# Fitting a minibinder to a NIPSNAP domain

A phenylalanine on a helix marks this site on a NIPSNAP domain-containing protein from Chloroflexota. Around it lie polar, charged and hydrophobic side chains from the helix and nearby strands.

Target sequence: MKYALRNTWVCQRGKSPEAMTGFKAVAENYRNMGVVTRLYVDISGDMDVIVMELEIDSLDGYFKDHRAFYAGMDDATKGLIDGLNENTSSGKRVLYEIIEL

The starting binder, a helical protein of 89 residues: GDGDAEKILEELAEVVLEQGVTESQLERMIKAARDNHPDPVDQVLLLLEAFIQLMYSDRILKLAKKFNEVEPGNERVRLLYEFYDKEYS

Computed backbone of the complex, before any changes:
């Protein structure tokens, strides 16, 4: 069973470049673990919105990887993630089941 | 045990429905947990972790704390609660 976890984050006005640096660090971590990960920026709808989407083969596997990343990250990476949290105002996570065609 | 897991699941369901999760979404999430685990304790752990990440709610974190209190000696329950208590406190 495959899932898509879509994280949609509203950045503070004009702060999306700063927030994107943190999102790239998180996305690179998941990609290094073999997770298909995509970043999107909204170019026509809501300004200052960033989306990160993961394809997940196992919910347990994803949660284990998530906990391992946050427990073991170095100070530089923590600083980038703190920056993402400081430069975003709201977030939404949606979990989709992927229907195979 | 299994009775404690069922009680925590019932409380979790009430919280997430009150906070805007639809009955259909909850049923799909429960089905996903059952498809991943035969053990009710593991099913509730998966659901607690999923809803902690999908929604921010002190009430859901308190349910994880309560589950840790009623499952003494279960390392997986303890480690899950300790991680999210540190990250979300």
């Amino acid at each position: 069973m495959k899932y898509a976890l879509r994280n949609t984050w509203v950045c503070q006005r004009g702060k999306s470049p700063e927030a994107m640096t943190g999102f790239k660090a998180v996305a690179e971590n998941y990609r290094n673990m073999g997770v298909v990960t995509r970043l999107y920026v909204d170019i026509s709808g809501d300004m200052d919105v960033i989306v990160m989407e993961l394809e997940i083969d196992s919910l347990d596997g994803y949660f284990k990887d998530h906990r391992a990343f946050y427990a073991g990250m170095d100070d530089a990476t923590k600083g980038l993630i703190d920056g993402l949290n400081e430069n975003t105002s709201s977030g939404k996570r949606v979990l989709y089941e992927i229907i195979e065609l | 045990g299994d009775g404690d897991a069922e009680k925590i699941l019932e409380e979790l369901a009430e919280v997430v429905l009150e906070q805007g999760v639809t009955e259909s979404q909850l049923e799909r999430m429960i089905k996903a947990a059952r498809d991943n685990h035969p053990d009710p304790v593991d099913q509730v752990l998966l659901l607690l972790e999923a809803f902690i990440q999908l929604m921010y709610s002190d009430r859901i974190l308190k349910l994880a704390k309560k589950f840790n209190e009623v499952e003494p000696g279960n390392e997986r329950v303890r480690l899950l609660y300790e991680f999210y208590d540190k990250e979300y406190s």

All structures and outcomes here are computed, not measured, so real binding may differ. Each candidate carries one or two swaps in the binder and is compared with its parent, the best design so far. Swaps carry forward only when a candidate becomes the parent.

## The helical face around target Phe63 and Arg67

How does a candidate with E49K and F83I compare with the parent? Its predicted affinity falls far short. In the parent, Glu49 on helix 3 lies against target Phe63 and forms a salt bridge with Arg67, while Phe83 on helix 5 rests on target His66, Arg67 and Tyr70. The candidate cannot be placed reliably. Lysine may repel the arginine and isoleucine lacks a broad ring, so either swap could be responsible.

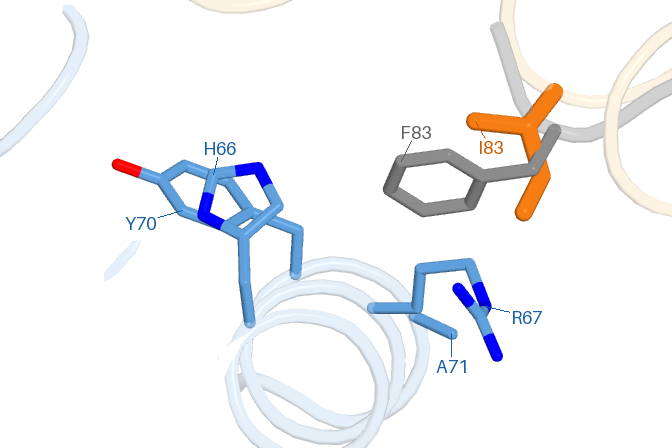
F83I, laid onto the parent's pose near target His66, Arg67, Tyr70 and Ala71, with the old side chain gray, the new one orange and target residues blue. Here and below, any dashes link polar atoms that lie close in one sampled model; only those that persist from model to model count as bonds in the text.

Is A5V with E14K an upgrade? No, it is modelled as more of a sidegrade. Both positions sit on binder helix 1 and make no lasting target contact before or after. A hydrogen bond appears between binder Tyr56 and target Arg93, without evident benefit.

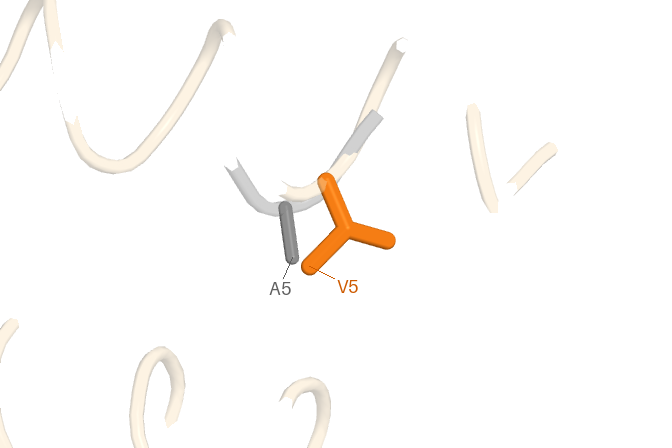
A5V, with no target residue near enough to draw.

Does the candidate with N36V and E49M bind less well than the parent? Yes, far less well by prediction, and its placement is uncertain. Binder Asn36, on helix 2, only grazes target Tyr3 and Leu59, whereas Glu49 pairs with target Arg67. Uncharged methionine cannot keep that salt bridge, which makes it the likelier cause, though neither swap is tested alone.

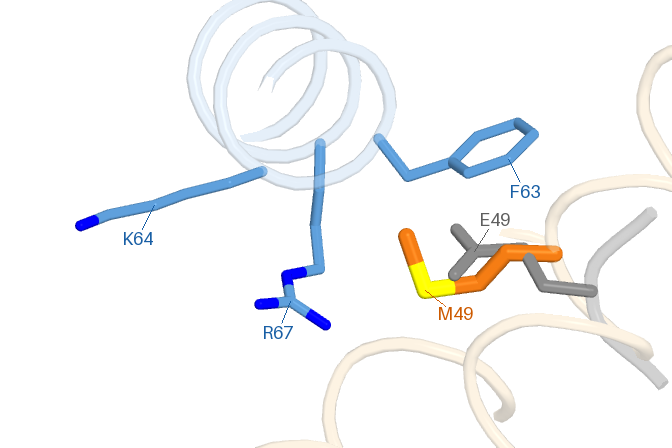
E49M beside target Phe63, Lys64 and Arg67.

Which way does binding move with H37E and F83Q? Predicted binding moves sharply downward, and no dependable arrangement emerges. The parent's His37, in a loop, hydrogen-bonds to target Asp60, so glutamate there would bring two negative charges together. Glutamine at binder position 83 also gives up aromatic packing. Both may contribute.

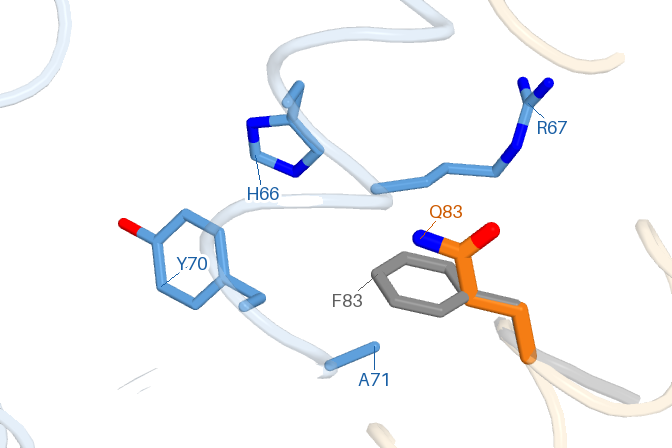
F83Q, laid onto the parent's pose near target His66, Arg67, Tyr70 and Ala71.

Could Y84F boost affinity? No, it is expected to reduce binding. Tyr84 on binder helix 5 brushes target Phe63, His66 and Arg67, while phenylalanine holds no consistent contact. Binder Gln53 also loses its hydrogen bond to target Tyr62 and its packing against His66, and new contacts with target Ser58 and Asp60 do not compensate. The hydroxyl may help seat the binder.

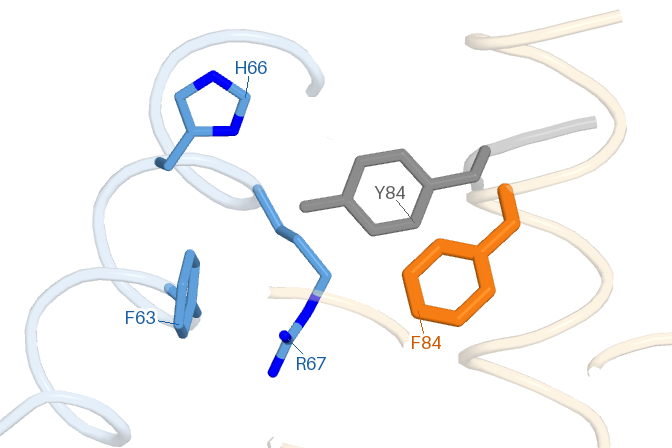
Y84F beside target Phe63, His66 and Arg67.

What does H37Y do to binding? Nothing notable: computed binding holds steady. Like histidine, tyrosine in this binder loop leans on target Asp60 and hydrogen-bonds to it, suggesting that either ring can serve as the donor.

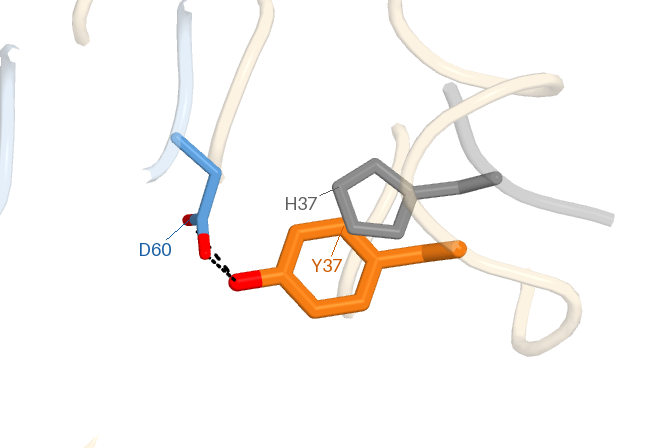
H37Y beside target Asp60.

How does A50W with F83D measure up to the parent? It falls far short in predicted affinity, with no trustworthy fit to the target. Ala50 on binder helix 3 sits directly against target Phe63, where tryptophan probably lacks room. Aspartate replaces the ring of binder Phe83 with a short, charged group. The two effects cannot be separated.

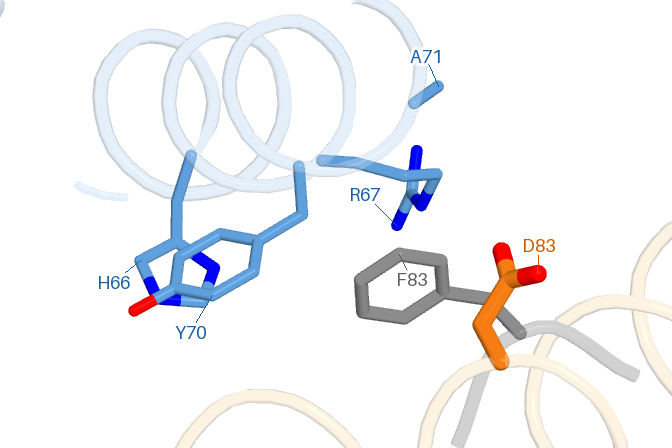
F83D with target His66, Arg67, Tyr70 and Ala71.

## The binder's ends and the edge near target Tyr70

Is Y88I an upgrade? No, the prediction is a sidegrade. Tyr88, in the binder's tail, only skims target Arg93, and isoleucine makes no regular contact, so there seems little to lose in this parent. Target Arg93 loses a backbone hydrogen bond with binder Gln53 and gains a hydrogen bond with binder Tyr56.

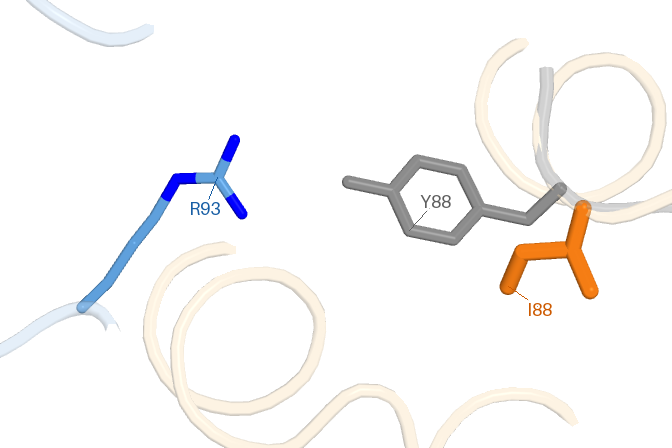
Y88I beside target Arg93.

Does the candidate with N36T and E87Y bind less well? No, it is predicted to bind far better and becomes the parent. On binder helix 5, Glu87 hardly reaches target Tyr70, but Tyr87 lies against it and hydrogen-bonds to its backbone. Binder Gln53 gains packing with target Tyr62, and binder Tyr88 a hydrogen bond to target His66. Thr36 merely trades faint contact with target Tyr3 and Leu59 for faint contact with Asp60. The contacts suggest a role for the new ring, but the gain belongs to the pair.

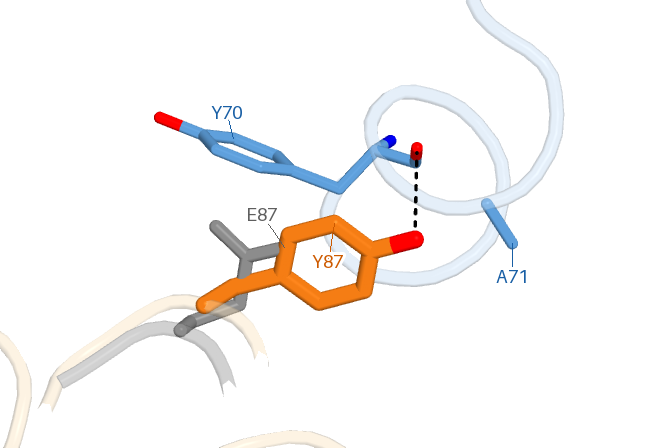
E87Y beside target Tyr70 and Ala71.

In which direction do D2N and K7E shift binding? In neither, by prediction. Both swaps alter charge on binder helix 1, where old and new side chains alike have no stable partner on the target.

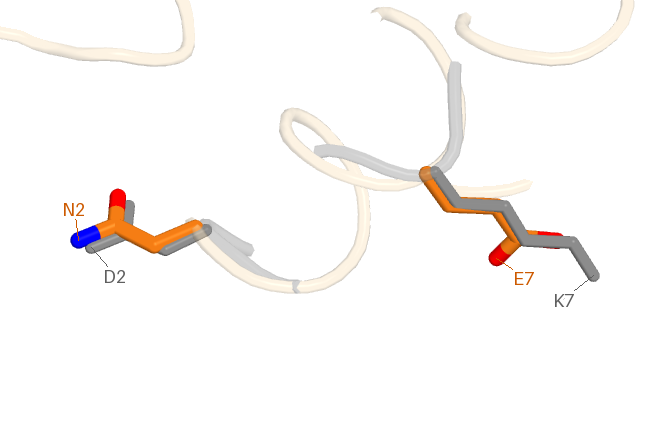
D2N and K7E, with no target residue close enough to show.

Could L79E boost affinity? No, binding is expected to stay level. Neither leucine nor glutamate engages the target from this spot on binder helix 5. Added packing between binder Leu54 and target Leu95 makes no clear difference.

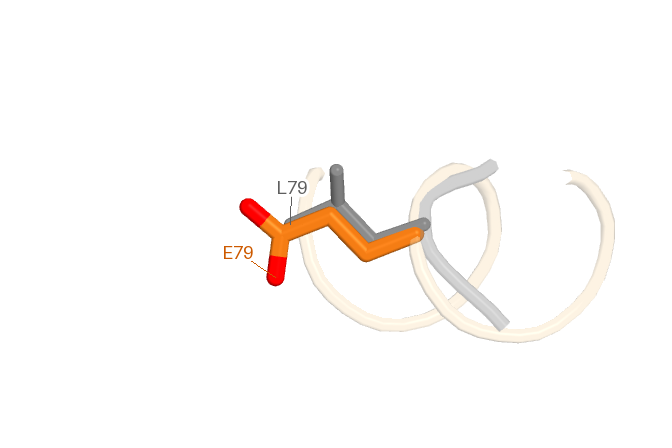
L79E, with no target residue within drawing range.

## Where binder helices 3 and 5 meet the target

What do L54V and L80V do to binding? They strengthen it in the prediction, and this candidate becomes the parent. On binder helix 3, Val54 keeps leucine's contact with target Arg93 but loses Val94. On helix 5, Val80 just reaches target Arg67, where leucine has no persistent contact. Binder Leu46 loses its packing with target Phe63, and binder Gln53 its hydrogen bond to target His66. These contacts do not explain the gain.

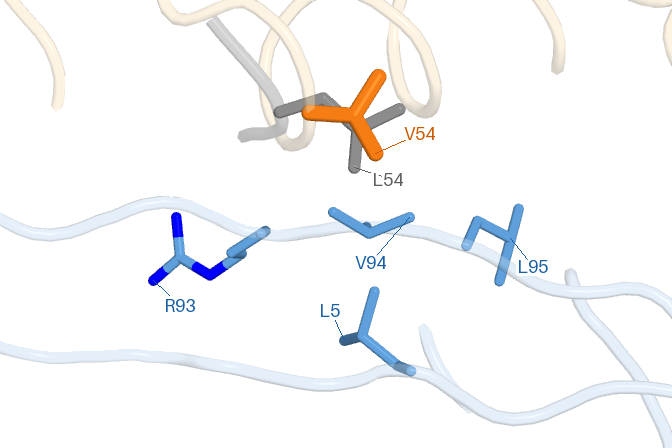
L54V among target Leu5, Arg93, Val94 and Leu95.

How does the reversal V54L compare with this parent? It matches it closely in computed affinity, so Val54 stays. Leucine regains target Val94, and the other two lost contacts return. Since either residue serves at binder position 54, the preceding gain probably comes from L80V.

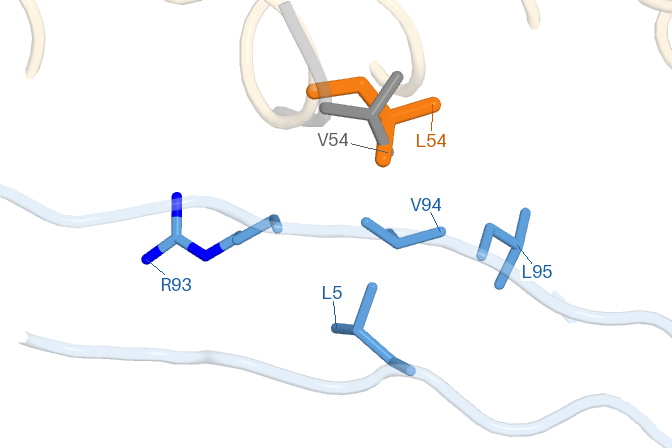
V54L among target Leu5, Arg93, Val94 and Leu95.

Is F83L an upgrade? No, it is modelled as a large downgrade. Binder Phe83 spans target His66, Arg67 and Tyr70, while leucine keeps only Arg67. Binder Tyr84 and Tyr88 settle against target His66 without making up the loss. This lone swap suggests that hydrophobicity is not enough and the broad ring matters, consistent with the candidates carrying isoleucine, glutamine or aspartate here.

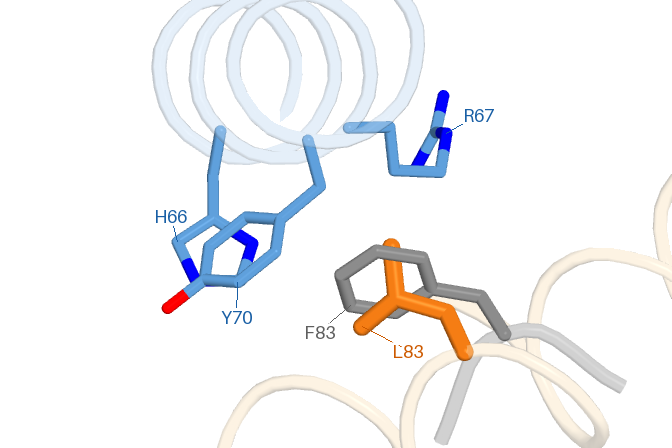
F83L beside target His66, Arg67 and Tyr70.

## The flanks around target Leu59 and Arg93

Does the candidate with T36F and Y87R bind less well? Yes, it is predicted to bind far less well. Binder Phe36 reaches target Tyr3, Ser58 and Leu59, much more than threonine does. Arg87 still lies against target Tyr70 but puts positive charge near target Arg93, and binder Tyr88 loses its hydrogen bond to target His66. Repulsion is plausible, though the bulky phenylalanine may also shift the fit.

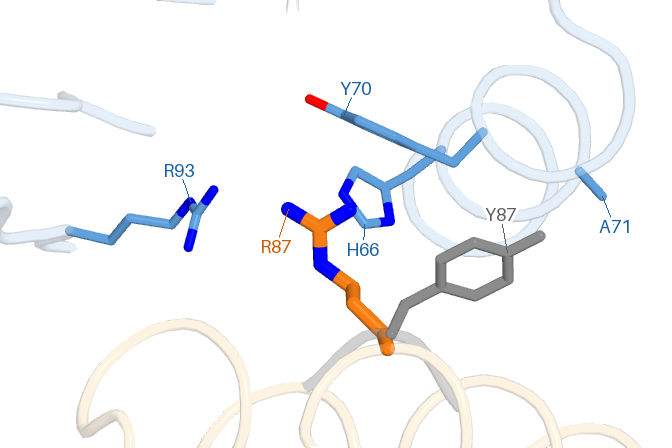
Y87R among target His66, Tyr70, Ala71 and Arg93.

Which way does binding go with R28K and L46E? Steeply downward in the prediction, leaving the binder's position unresolved. The parent's Arg28, on helix 2, lightly touches target Glu97, and lysine preserves its charge. Leu46 on helix 3 rests against target Leu59. Burying a glutamate there seems the greater cost, although the swaps are not separated.

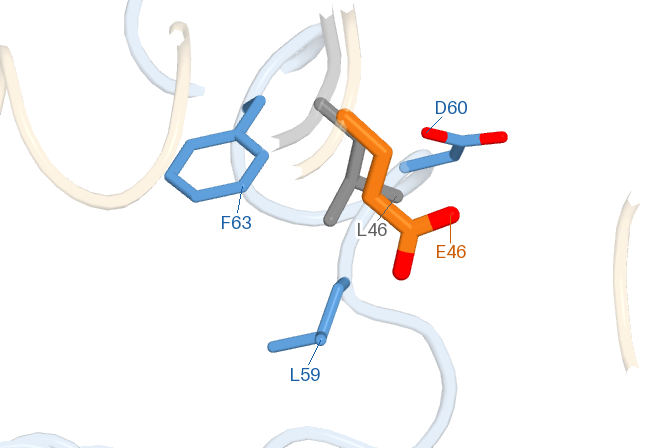
L46E, laid onto the parent's pose near target Leu59, Asp60 and Phe63.

Could A32I boost affinity? Yes, it is expected to boost binding, and the candidate becomes the parent. Ala32 on binder helix 2 scarcely reaches target Tyr3 and Leu59. Isoleucine sits against Tyr3, probably filling space that a methyl group leaves open.

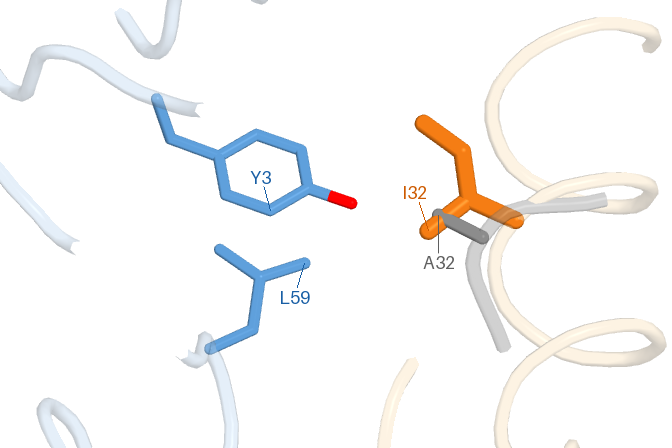
A32I beside target Tyr3 and Leu59.

What do V54W and Y88L do to binding? They greatly weaken predicted binding. Binder Trp54 contacts target Leu95 instead of Arg93, and binder Met29 loses Leu95, perhaps crowded out. Leucine in the tail cannot make the hydrogen bonds that this parent's Tyr88 forms with target His66 and Arg93. Either swap may matter: Y88I is tolerated earlier, but in a parent without those bonds.

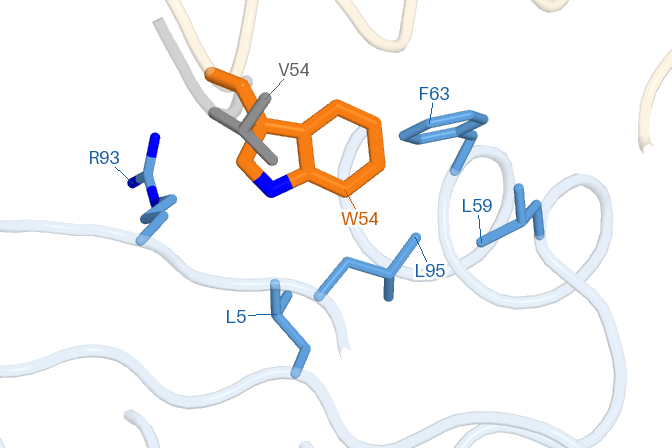
V54W among target Leu5, Leu59, Phe63, Arg93 and Leu95.

## The interface as a whole

Which design comes out best? The A32I candidate, which also carries N36T, L54V, L80V and E87Y. It is predicted to bind far better than the start, with a confidently modelled interface.

Its sequence: GDGDAEKILEELAEVVLEQGVTESQLERMIKIARDTHPDPVDQVLLLLEAFIQVMYSDRILKLAKKFNEVEPGNERVRLVYEFYDKYYS

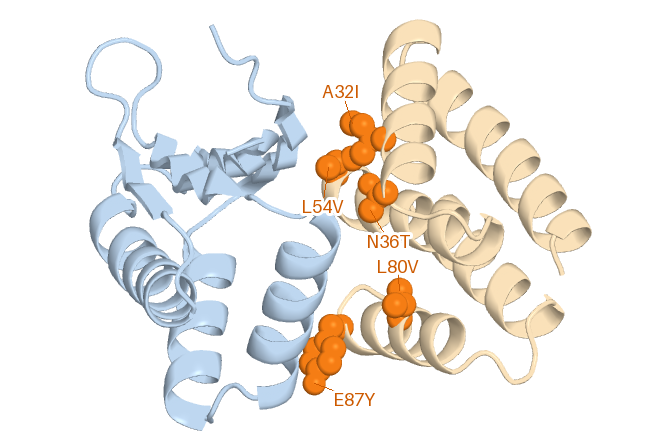
The whole final complex, with the target pale blue, the binder pale orange and side chains that differ from the start as orange spheres.

What does this target want from a binder? The predictions favor aromatic rings on binder helix 5: Phe83 across target His66, Arg67 and Tyr70, and, on the evidence of paired swaps, Tyr87 against target Tyr70 and Ala71. Valine appears helpful at binder position 80, for unclear reasons.

On helix 3, the favored design sets hydrophobic Leu46 against target Leu59, small Ala50 against target Phe63 and acidic Glu49 opposite target Arg67. Gln53, never varied, supplies packing and hydrogen bonds, and position 54 accepts valine or leucine.

Around this core, the predictions favor binder Ile32 against target Tyr3, and accept histidine or tyrosine at position 37 as a donor to target Asp60. In the final model, binder Arg28 forms a salt bridge with target Glu97, Met29 covers target Leu95, and Tyr88 hydrogen-bonds to target His66 and Arg93.

Single swaps argue against losing the ring at binder position 83 or the hydroxyl at 84. Paired swaps suggest, less firmly, avoiding tryptophan at 50 or 54, negative charge at 37 or 46, positive charge at 87, and loss of the acid at 49.